Nanobody mutations against a bacterial TPR region protein

The target is a bacterial MalT-like TPR region domain-containing protein, or possibly one domain of it. The site is almost entirely helical and mixes aromatic, aliphatic and charged side chains.

Target sequence: MARNNAERFYTPELYRLKGELLLQSNMVSTEEAEVCFRQALEIARKQQAKSLELRAALSVARLWQLQGKQEAARQILVATYRWFTEGFATLDLQDARALLEVLQ

Starting nanobody: QVQLVESGGGSVQAGGSLRLSCVASGDTSNIAFYGWFRQAPGKEREGVAALYTPYGSTYYADSVKGRFTVSLDNAKNTVYLQMNSLKPEDTALYYCAAITRRSILDPKNPDFEYWGQGTQVTVSA

Backbone model:
């Protein structure tokens, strides 16, 4: 079965954005938004799309931080952040480091 | 209710540059993502670049990173694809695509919904 990863590199970001839009609407529970962020995270992992995986983990961590779940937020973000060995000048990795410092 | 019209395609020698334009009209305030896709003869359509409108965040396929740049002029509702250091392998029909906030919220799998007719890019060796 041929893979067409180039056409679908954006899919995790679409699910992450769906979650963000649900939060902005105030029309549904934060549980539905979290489901979307986790879908984004899972798809990015399957695609080995490290930058999008981190971005999805950031969305989950920020939501959990707002809910007072600081240790869970830290754990999910650390697990993804520690996987990186390069690219630390990117905004996503800078944001991840900053959030981890707050979650200590 | 979004219409997309591409322009700027043409023929160029390898190493050259082209700038594609995509003018969006209709309900453009609800566009969340623009994408550029391409389809070479005998191949499946592939994603090239994408742009998230609220923050201007950009995404690129590995094959074009460092050579192509996507950008948006909100005042003109126009998304651009600057293509530098072109290779014969970049020869394809290039499509502009968009997804709206409503389409992202669709309970099924969100994906690009609106498509232009395409503009041809031909790169000679």
């Amino acid at each position: 079965m041929a893979r067409n990863n180039a056409e679908r590199f954006y899919t995790p970001e679409l699910y992450r954005l769906k979650g963000e839009l649900l939060l902005q609407s105030n029309m549904v529970s934060t549980e539905e938004a979290e489901v979307c962020f986790r879908q984004a995270l899972e798809i990015a992992r399957k695609q080995q799309a490290k930058s999008l995986e981190l971005r999805a983990a950031l969305s989950v961590a920020r939501l959990w931080q707002l809910q007072g779940k600081q240790e869970a937020a830290r754990q999910i973000l650390v697990a993804t952040y520690r996987w990186f060995t390069e690219g630390f000048a990117t905004l996503d990795l800078q944001d991840a480091r900053a959030l981890l410092e707050v979650l200590q | 209710q979004v219409q997309l019209v591409e322009s700027g395609g043409g023929s160029v020698q390898a190493g050259g540059s082209l700038r594609l334009s995509c003018v969006a009209s209709g309900d453009t305030s609800n566009i969340a993502f623009y994408g550029w896709f391409r389809q070479a003869p005998g191949k499946e359509r592939e994603g090239v670049a994408a742009l998230y409108t609220p923050y201007g965040s950009t995404y690129y396929a590995d094959s074009v990173k460092g050579r192509f740049t996507v950008s948006l002029d909100n005042a003109k509702n126009t998304v651009y694809l600057q293509m530098n250091s072109l290779k014969p392998e970049d020869t394809a029909l290039y499509y502009c695509a968009a997804i709206t906030r409503r389409s992202i919220l669709d309970p099924k799998n969100p994906d690009f919904e609106y498509w232009g007719q395409g503009t041809q890019v031909t790169v000679s060796a």

Numbering is sequential along each chain and follows no antibody scheme. All structures and binding effects described here are computed, not measured. Each mutant is compared with the parent, the best design up to that point, and all mutations are in the nanobody.

The CDR3 mutant N109Y, P110Y, D111I is predicted to impair binding. It replaces a short, largely polar stretch with bulky, more hydrophobic residues. Neither it nor the starting design docks convincingly, so no particular contact can be blamed.

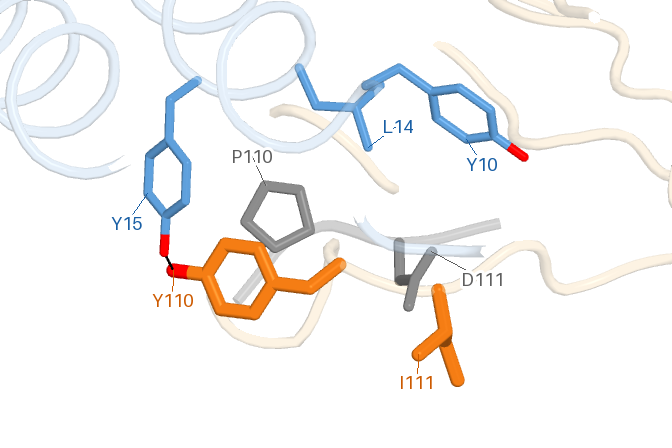
P110Y and D111I near target Tyr10, Leu14 and Tyr15, with old side chains gray, new ones orange and target residues blue. These views use one predicted model apiece and draw its polar contacts as dashes; only those that persist from model to model count as bonds in the text.

Combining Y52L in CDR2 with L105P and P107W in CDR3 is also predicted to impair binding. Moving a proline could reshape the loop, but the placement on the target remains too uncertain to say.

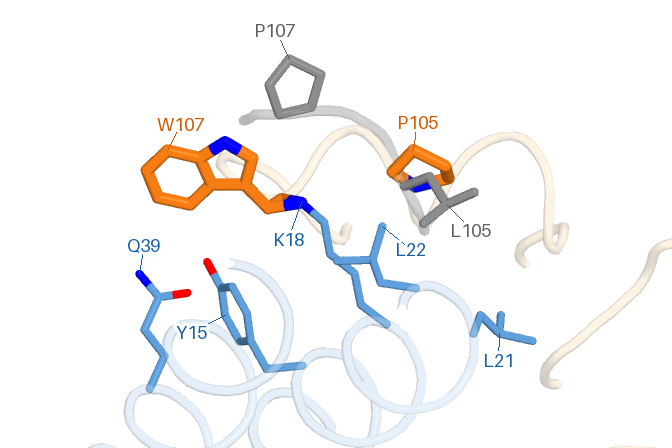
L105P and P107W with target Tyr15, Lys18, Leu21, Leu22 and Gln39.

Y52W on its own is predicted to weaken binding. The larger ring brings no well-defined complex, leaving no contacts to interpret.

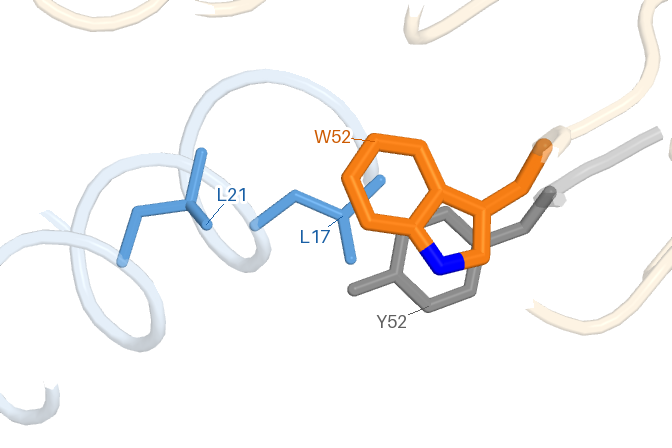
Y52W with target Leu17 and Leu21.

With Y52L alone, predicted binding is essentially unchanged. Leucine seems better tolerated here than tryptophan, but docking is still unresolved and the starting design remains the parent.

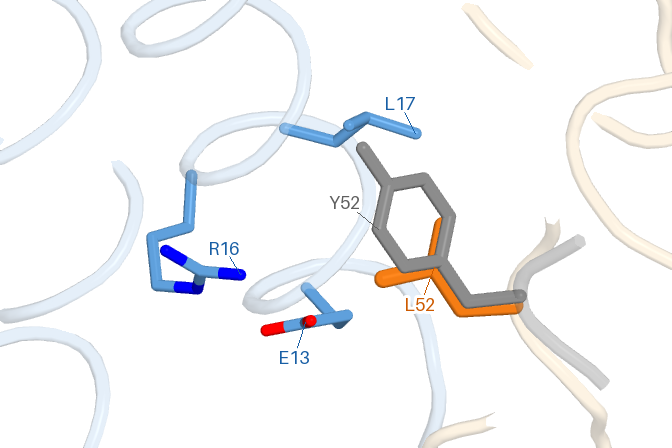
Y52L with target Glu13, Arg16 and Leu17.

Y52L together with S57G in CDR2 and N109D is predicted to improve binding, and this mutant becomes the parent. A defined complex now emerges. The nanobody's Leu52 rests against target Leu17, while Asp109 lies against target Tyr15 and hydrogen-bonds to it. Gly57 makes no consistent contact, though it may give its loop more freedom. Since Y52L alone was neutral, the gain presumably needs at least one of the other mutations.

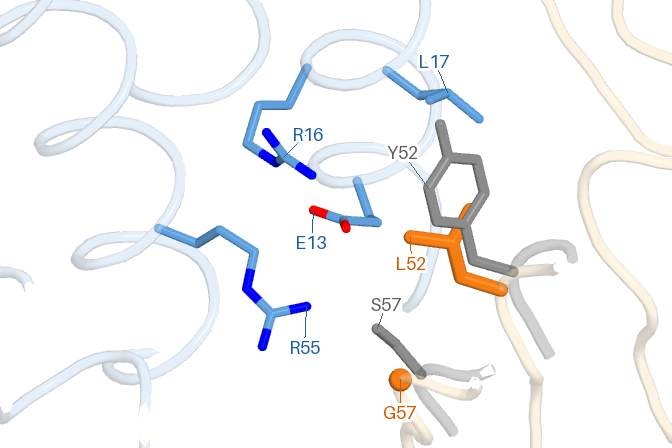
Y52L and S57G with target Glu13, Arg16, Leu17 and Arg55.

F33N in CDR1 with I104D in CDR3 is predicted to impair binding severely. In the parent, Phe33 covers target Glu13 and Leu14, and Ile104 sits against target Leu17, Lys18 and Leu21. The mutant no longer docks reliably. Polar groups probably suit this leucine-rich face poorly, although the two effects cannot be separated.

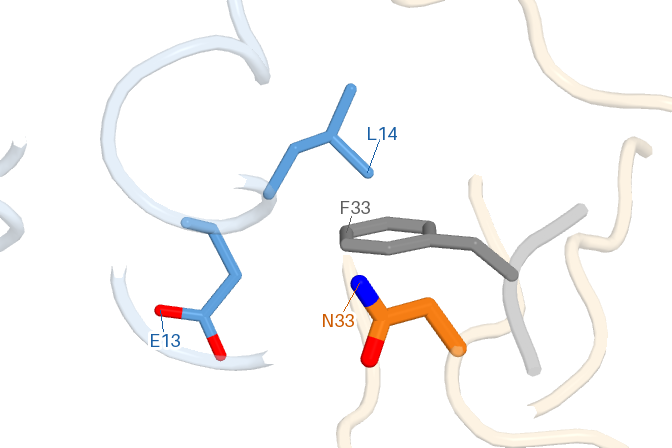
F33N with target Glu13 and Leu14.

D111I by itself is predicted to impair binding. Asp111 forms a salt bridge with target Arg8 and a hydrogen bond to Tyr10, whereas isoleucine only leans on target Arg3. The framework adjusts: Trp36 gains a backbone hydrogen bond to target Tyr10, and Phe37 and Arg45 reach target Ala6. Meanwhile, CDR2 Tyr59 loses its hydrogen bonds to target Glu13 and Arg55. The new contacts apparently do not repay the lost polar ones.

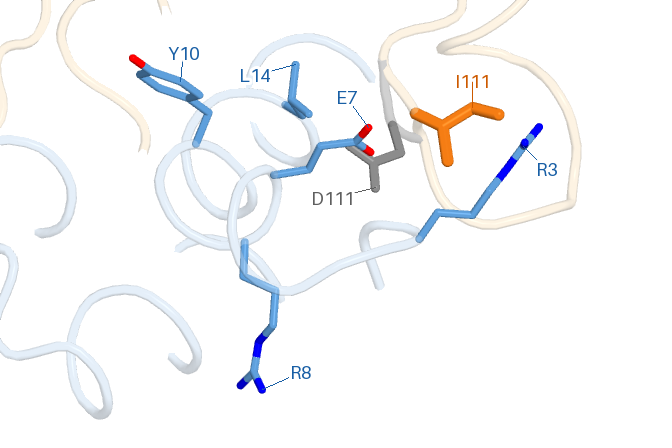
D111I with target Arg3, Glu7, Arg8, Tyr10 and Leu14.

Predicted binding also falls for Y59F, D109S, D111S, and the position on the target becomes uncertain. Phenylalanine lacks the hydroxyl that Tyr59 can offer target Glu13 and Arg55, and the serines remove the carboxylates facing target Tyr15 and Arg8. Any of these losses could contribute.

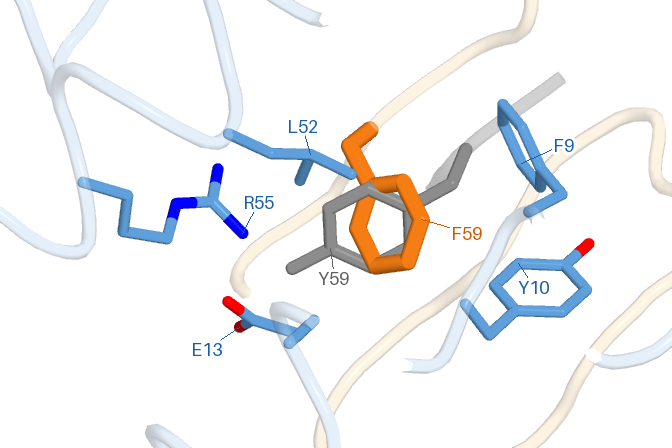
Y59F with target Phe9, Tyr10, Glu13, Leu52 and Arg55.

D106R in CDR3 is predicted to improve binding and is carried forward. Residue 106 keeps its backbone hydrogen bond to target Lys18, and the backbone of nanobody Lys108 now forms one too, while Asp111 lets go of target Tyr10. The arginine side chain has no evident partner, so the benefit may be indirect, through the loop's conformation.

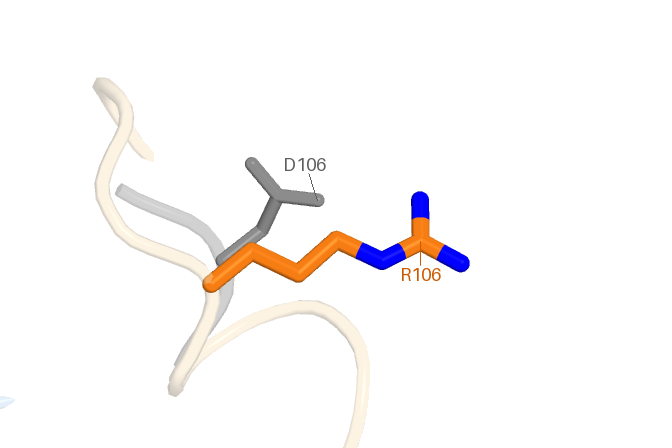
D106R, with no target residue close enough to be drawn.

For the CDR3 pair R101F and P110I, the prediction is a large loss of binding. Phe101 still meets target Leu21, Ile110 still meets target Leu14 and Tyr15, and Phe33 even gains target Leu17. However, Ile104 slips off target Leu21, Lys108 loses its bond to target Lys18, and Asp109 no longer lies against target Tyr15. Perhaps the proline holds the loop in register, but neither mutation is isolated here.

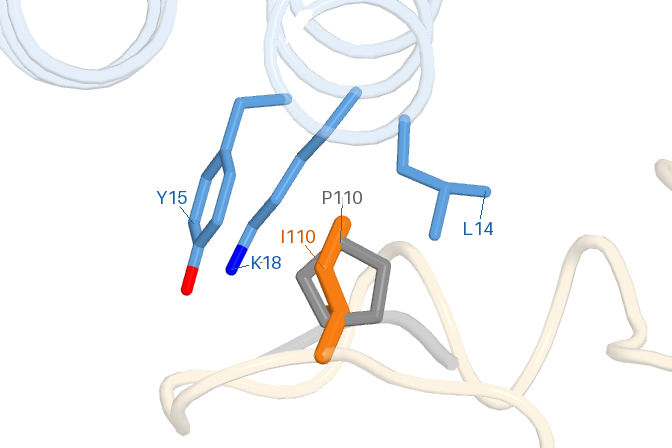
P110I with target Leu14, Tyr15 and Lys18.

D109Q with F112P, both in CDR3, is predicted to impair binding sharply. Gln109 stays beside target Tyr15 without the aspartate's hydrogen bond, and Pro112 offers target Tyr10 a much smaller ring. Nanobody Ala50 and Leu52 pick up target Phe9 and Glu13, respectively, as Phe33 leaves Glu13. The missing hydrogen bond and the new backbone constraint are both plausible costs.

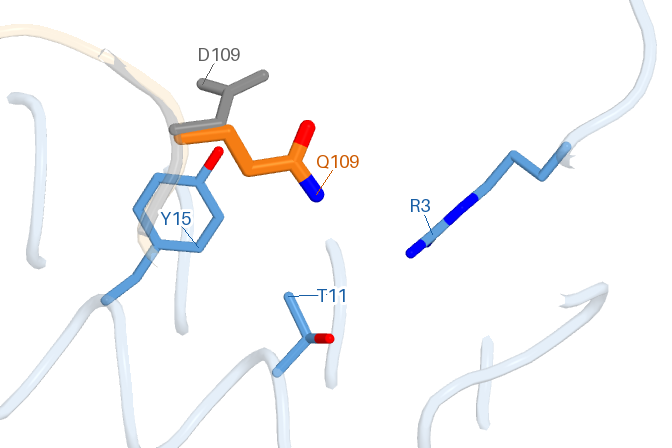
D109Q with target Arg3, Thr11 and Tyr15.

R101V, S103D and D111S together bring a steep predicted drop in binding. Val101 keeps the contact with target Leu21, and CDR3 residue 103 stays clear of the target as either serine or aspartate. The obvious loss is the salt bridge to target Arg8, since Ser111 merely grazes Leu14, but it need not be the whole cause.

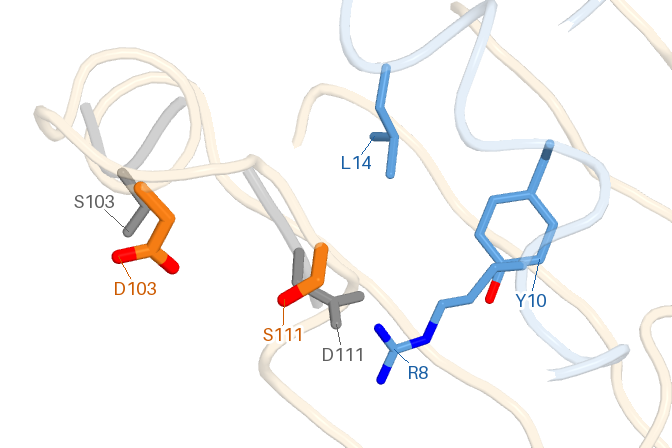
D111S and S103D with target Arg8, Tyr10 and Leu14.

R101L alone is predicted to impair binding. Leucine touches target Leu21 just as arginine does, so the contacts do not explain the result. With phenylalanine and valine also appearing in poorer mutants, arginine's reach or charge may matter.

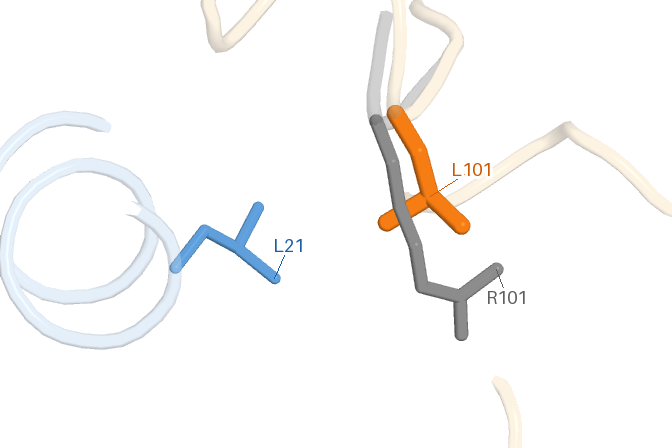
R101L with target Leu21.

A32Y and F33W in CDR1, with I99T in CDR3, are predicted to impair binding greatly. In the parent, Ala32 and Ile99 only brush target Leu17 and Leu14, respectively, and Phe33 lies over Glu13 and Leu14. The mutant has no dependable docked position. Two enlarged neighbors may crowd the helix, though the threonine could also contribute.

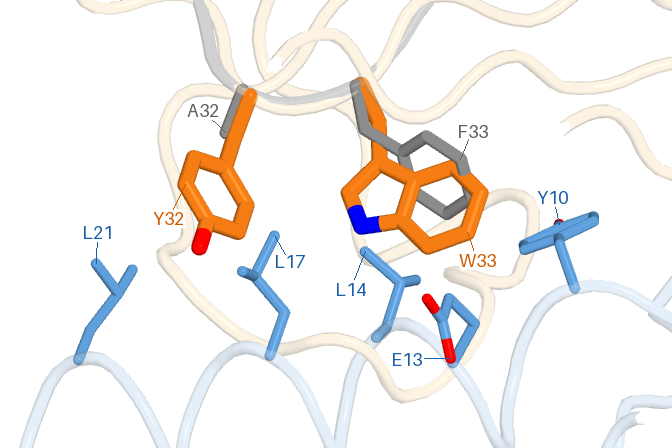
F33W and A32Y, laid onto the parent's pose, with target Tyr10, Glu13, Leu14, Leu17 and Leu21.

F33M with I104L leaves predicted binding about level, and the parent stays. Met33 preserves the contacts with target Glu13 and Leu14. Leu104 keeps target Lys18 and Leu21, trades Leu17 for Leu14, and adds a backbone hydrogen bond to Lys18. Framework Glu44 also pairs with target Arg3. Both positions seem to accept another nonpolar side chain.

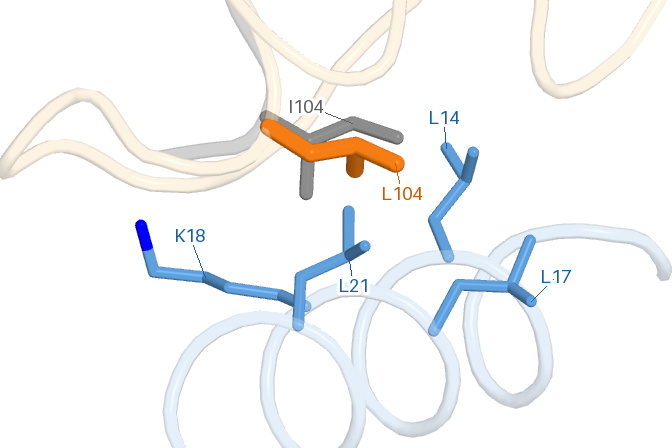
I104L with target Leu14, Leu17, Lys18 and Leu21.

D111S as a single mutation is predicted to impair binding. The salt bridge to target Arg8 disappears and serine finds no lasting partner. Since isoleucine also fares worse than aspartate, the negative charge is probably what counts.

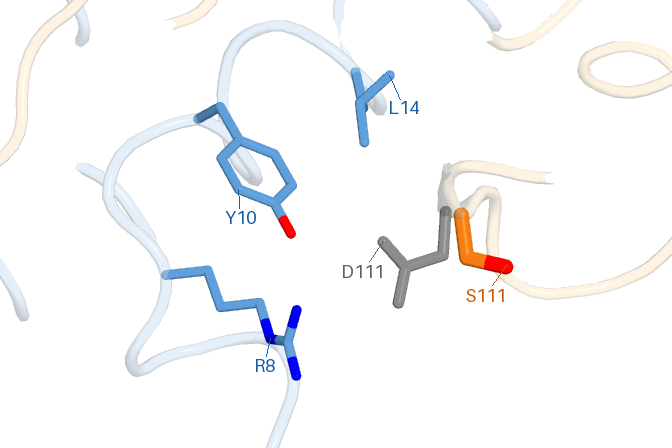
D111S with target Arg8, Tyr10 and Leu14.

F33A with Y55R in CDR2 is predicted to improve binding substantially, and both are kept. Ala33 gives up target Glu13 and only skims Tyr10 and Leu14, while the nanobody's residue 55 has no persistent contact before or after. Framework Phe37 moves from target Tyr10 to Glu7 and Phe9, Arg45 forms a salt bridge with target Glu7, and Tyr59 releases target Glu13. Removing the ring may let the nanobody settle differently, but neither mutation can take the credit alone.

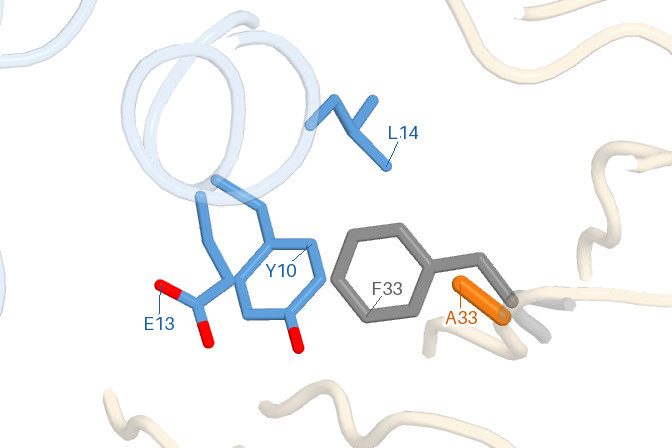
F33A with target Tyr10, Glu13 and Leu14.

This last mutant is the best design, carrying F33A, Y52L, Y55R, S57G, D106R and N109D. It is predicted to bind far better than the start, with a confidently modelled interface.

Final nanobody: QVQLVESGGGSVQAGGSLRLSCVASGDTSNIAAYGWFRQAPGKEREGVAALLTPRGGTYYADSVKGRFTVSLDNAKNTVYLQMNSLKPEDTALYYCAAITRRSILRPKDPDFEYWGQGTQVTVSA

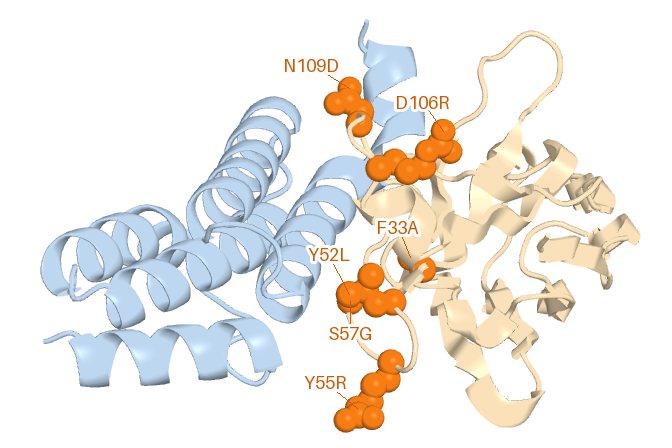
The final complex, with the target pale blue, the nanobody pale orange and side chains that differ from the start as orange spheres.

The predictions favor a binder that covers the target's aromatic residues and leucines while satisfying the charges beside them. In CDR2, Ala50 and Tyr59 cover target Phe9 and Tyr10, Leu52 meets target Tyr10 and Glu13, and the backbones of Gly57 and Thr58 hydrogen-bond to target Arg55. The framework adds Phe37 against target Phe9, Arg45 paired with target Glu7, and a backbone bond from Gly47 to target Ala6.

In CDR3, nonpolar side chains suit positions 104, 105, 110 and 112, which together span target Tyr10, Leu14, Tyr15, Leu17, Lys18 and Leu22. Arginine is favored at 101, beside target Leu21, and at 106, whose backbone holds target Lys18. Target Arg8 appears to want a carboxylate. Asp111 supplies it in the earlier parents, and Asp109 does so in the final design while also bonding to target Tyr15.

The models argue against removing these aspartates, making position 101 hydrophobic, or putting tryptophan at 52. Less certainly, because they appear only in combinations, they disfavor extra bulk at 32 and 33, polar residues at 33 and 104, and replacing Pro110 or Phe112.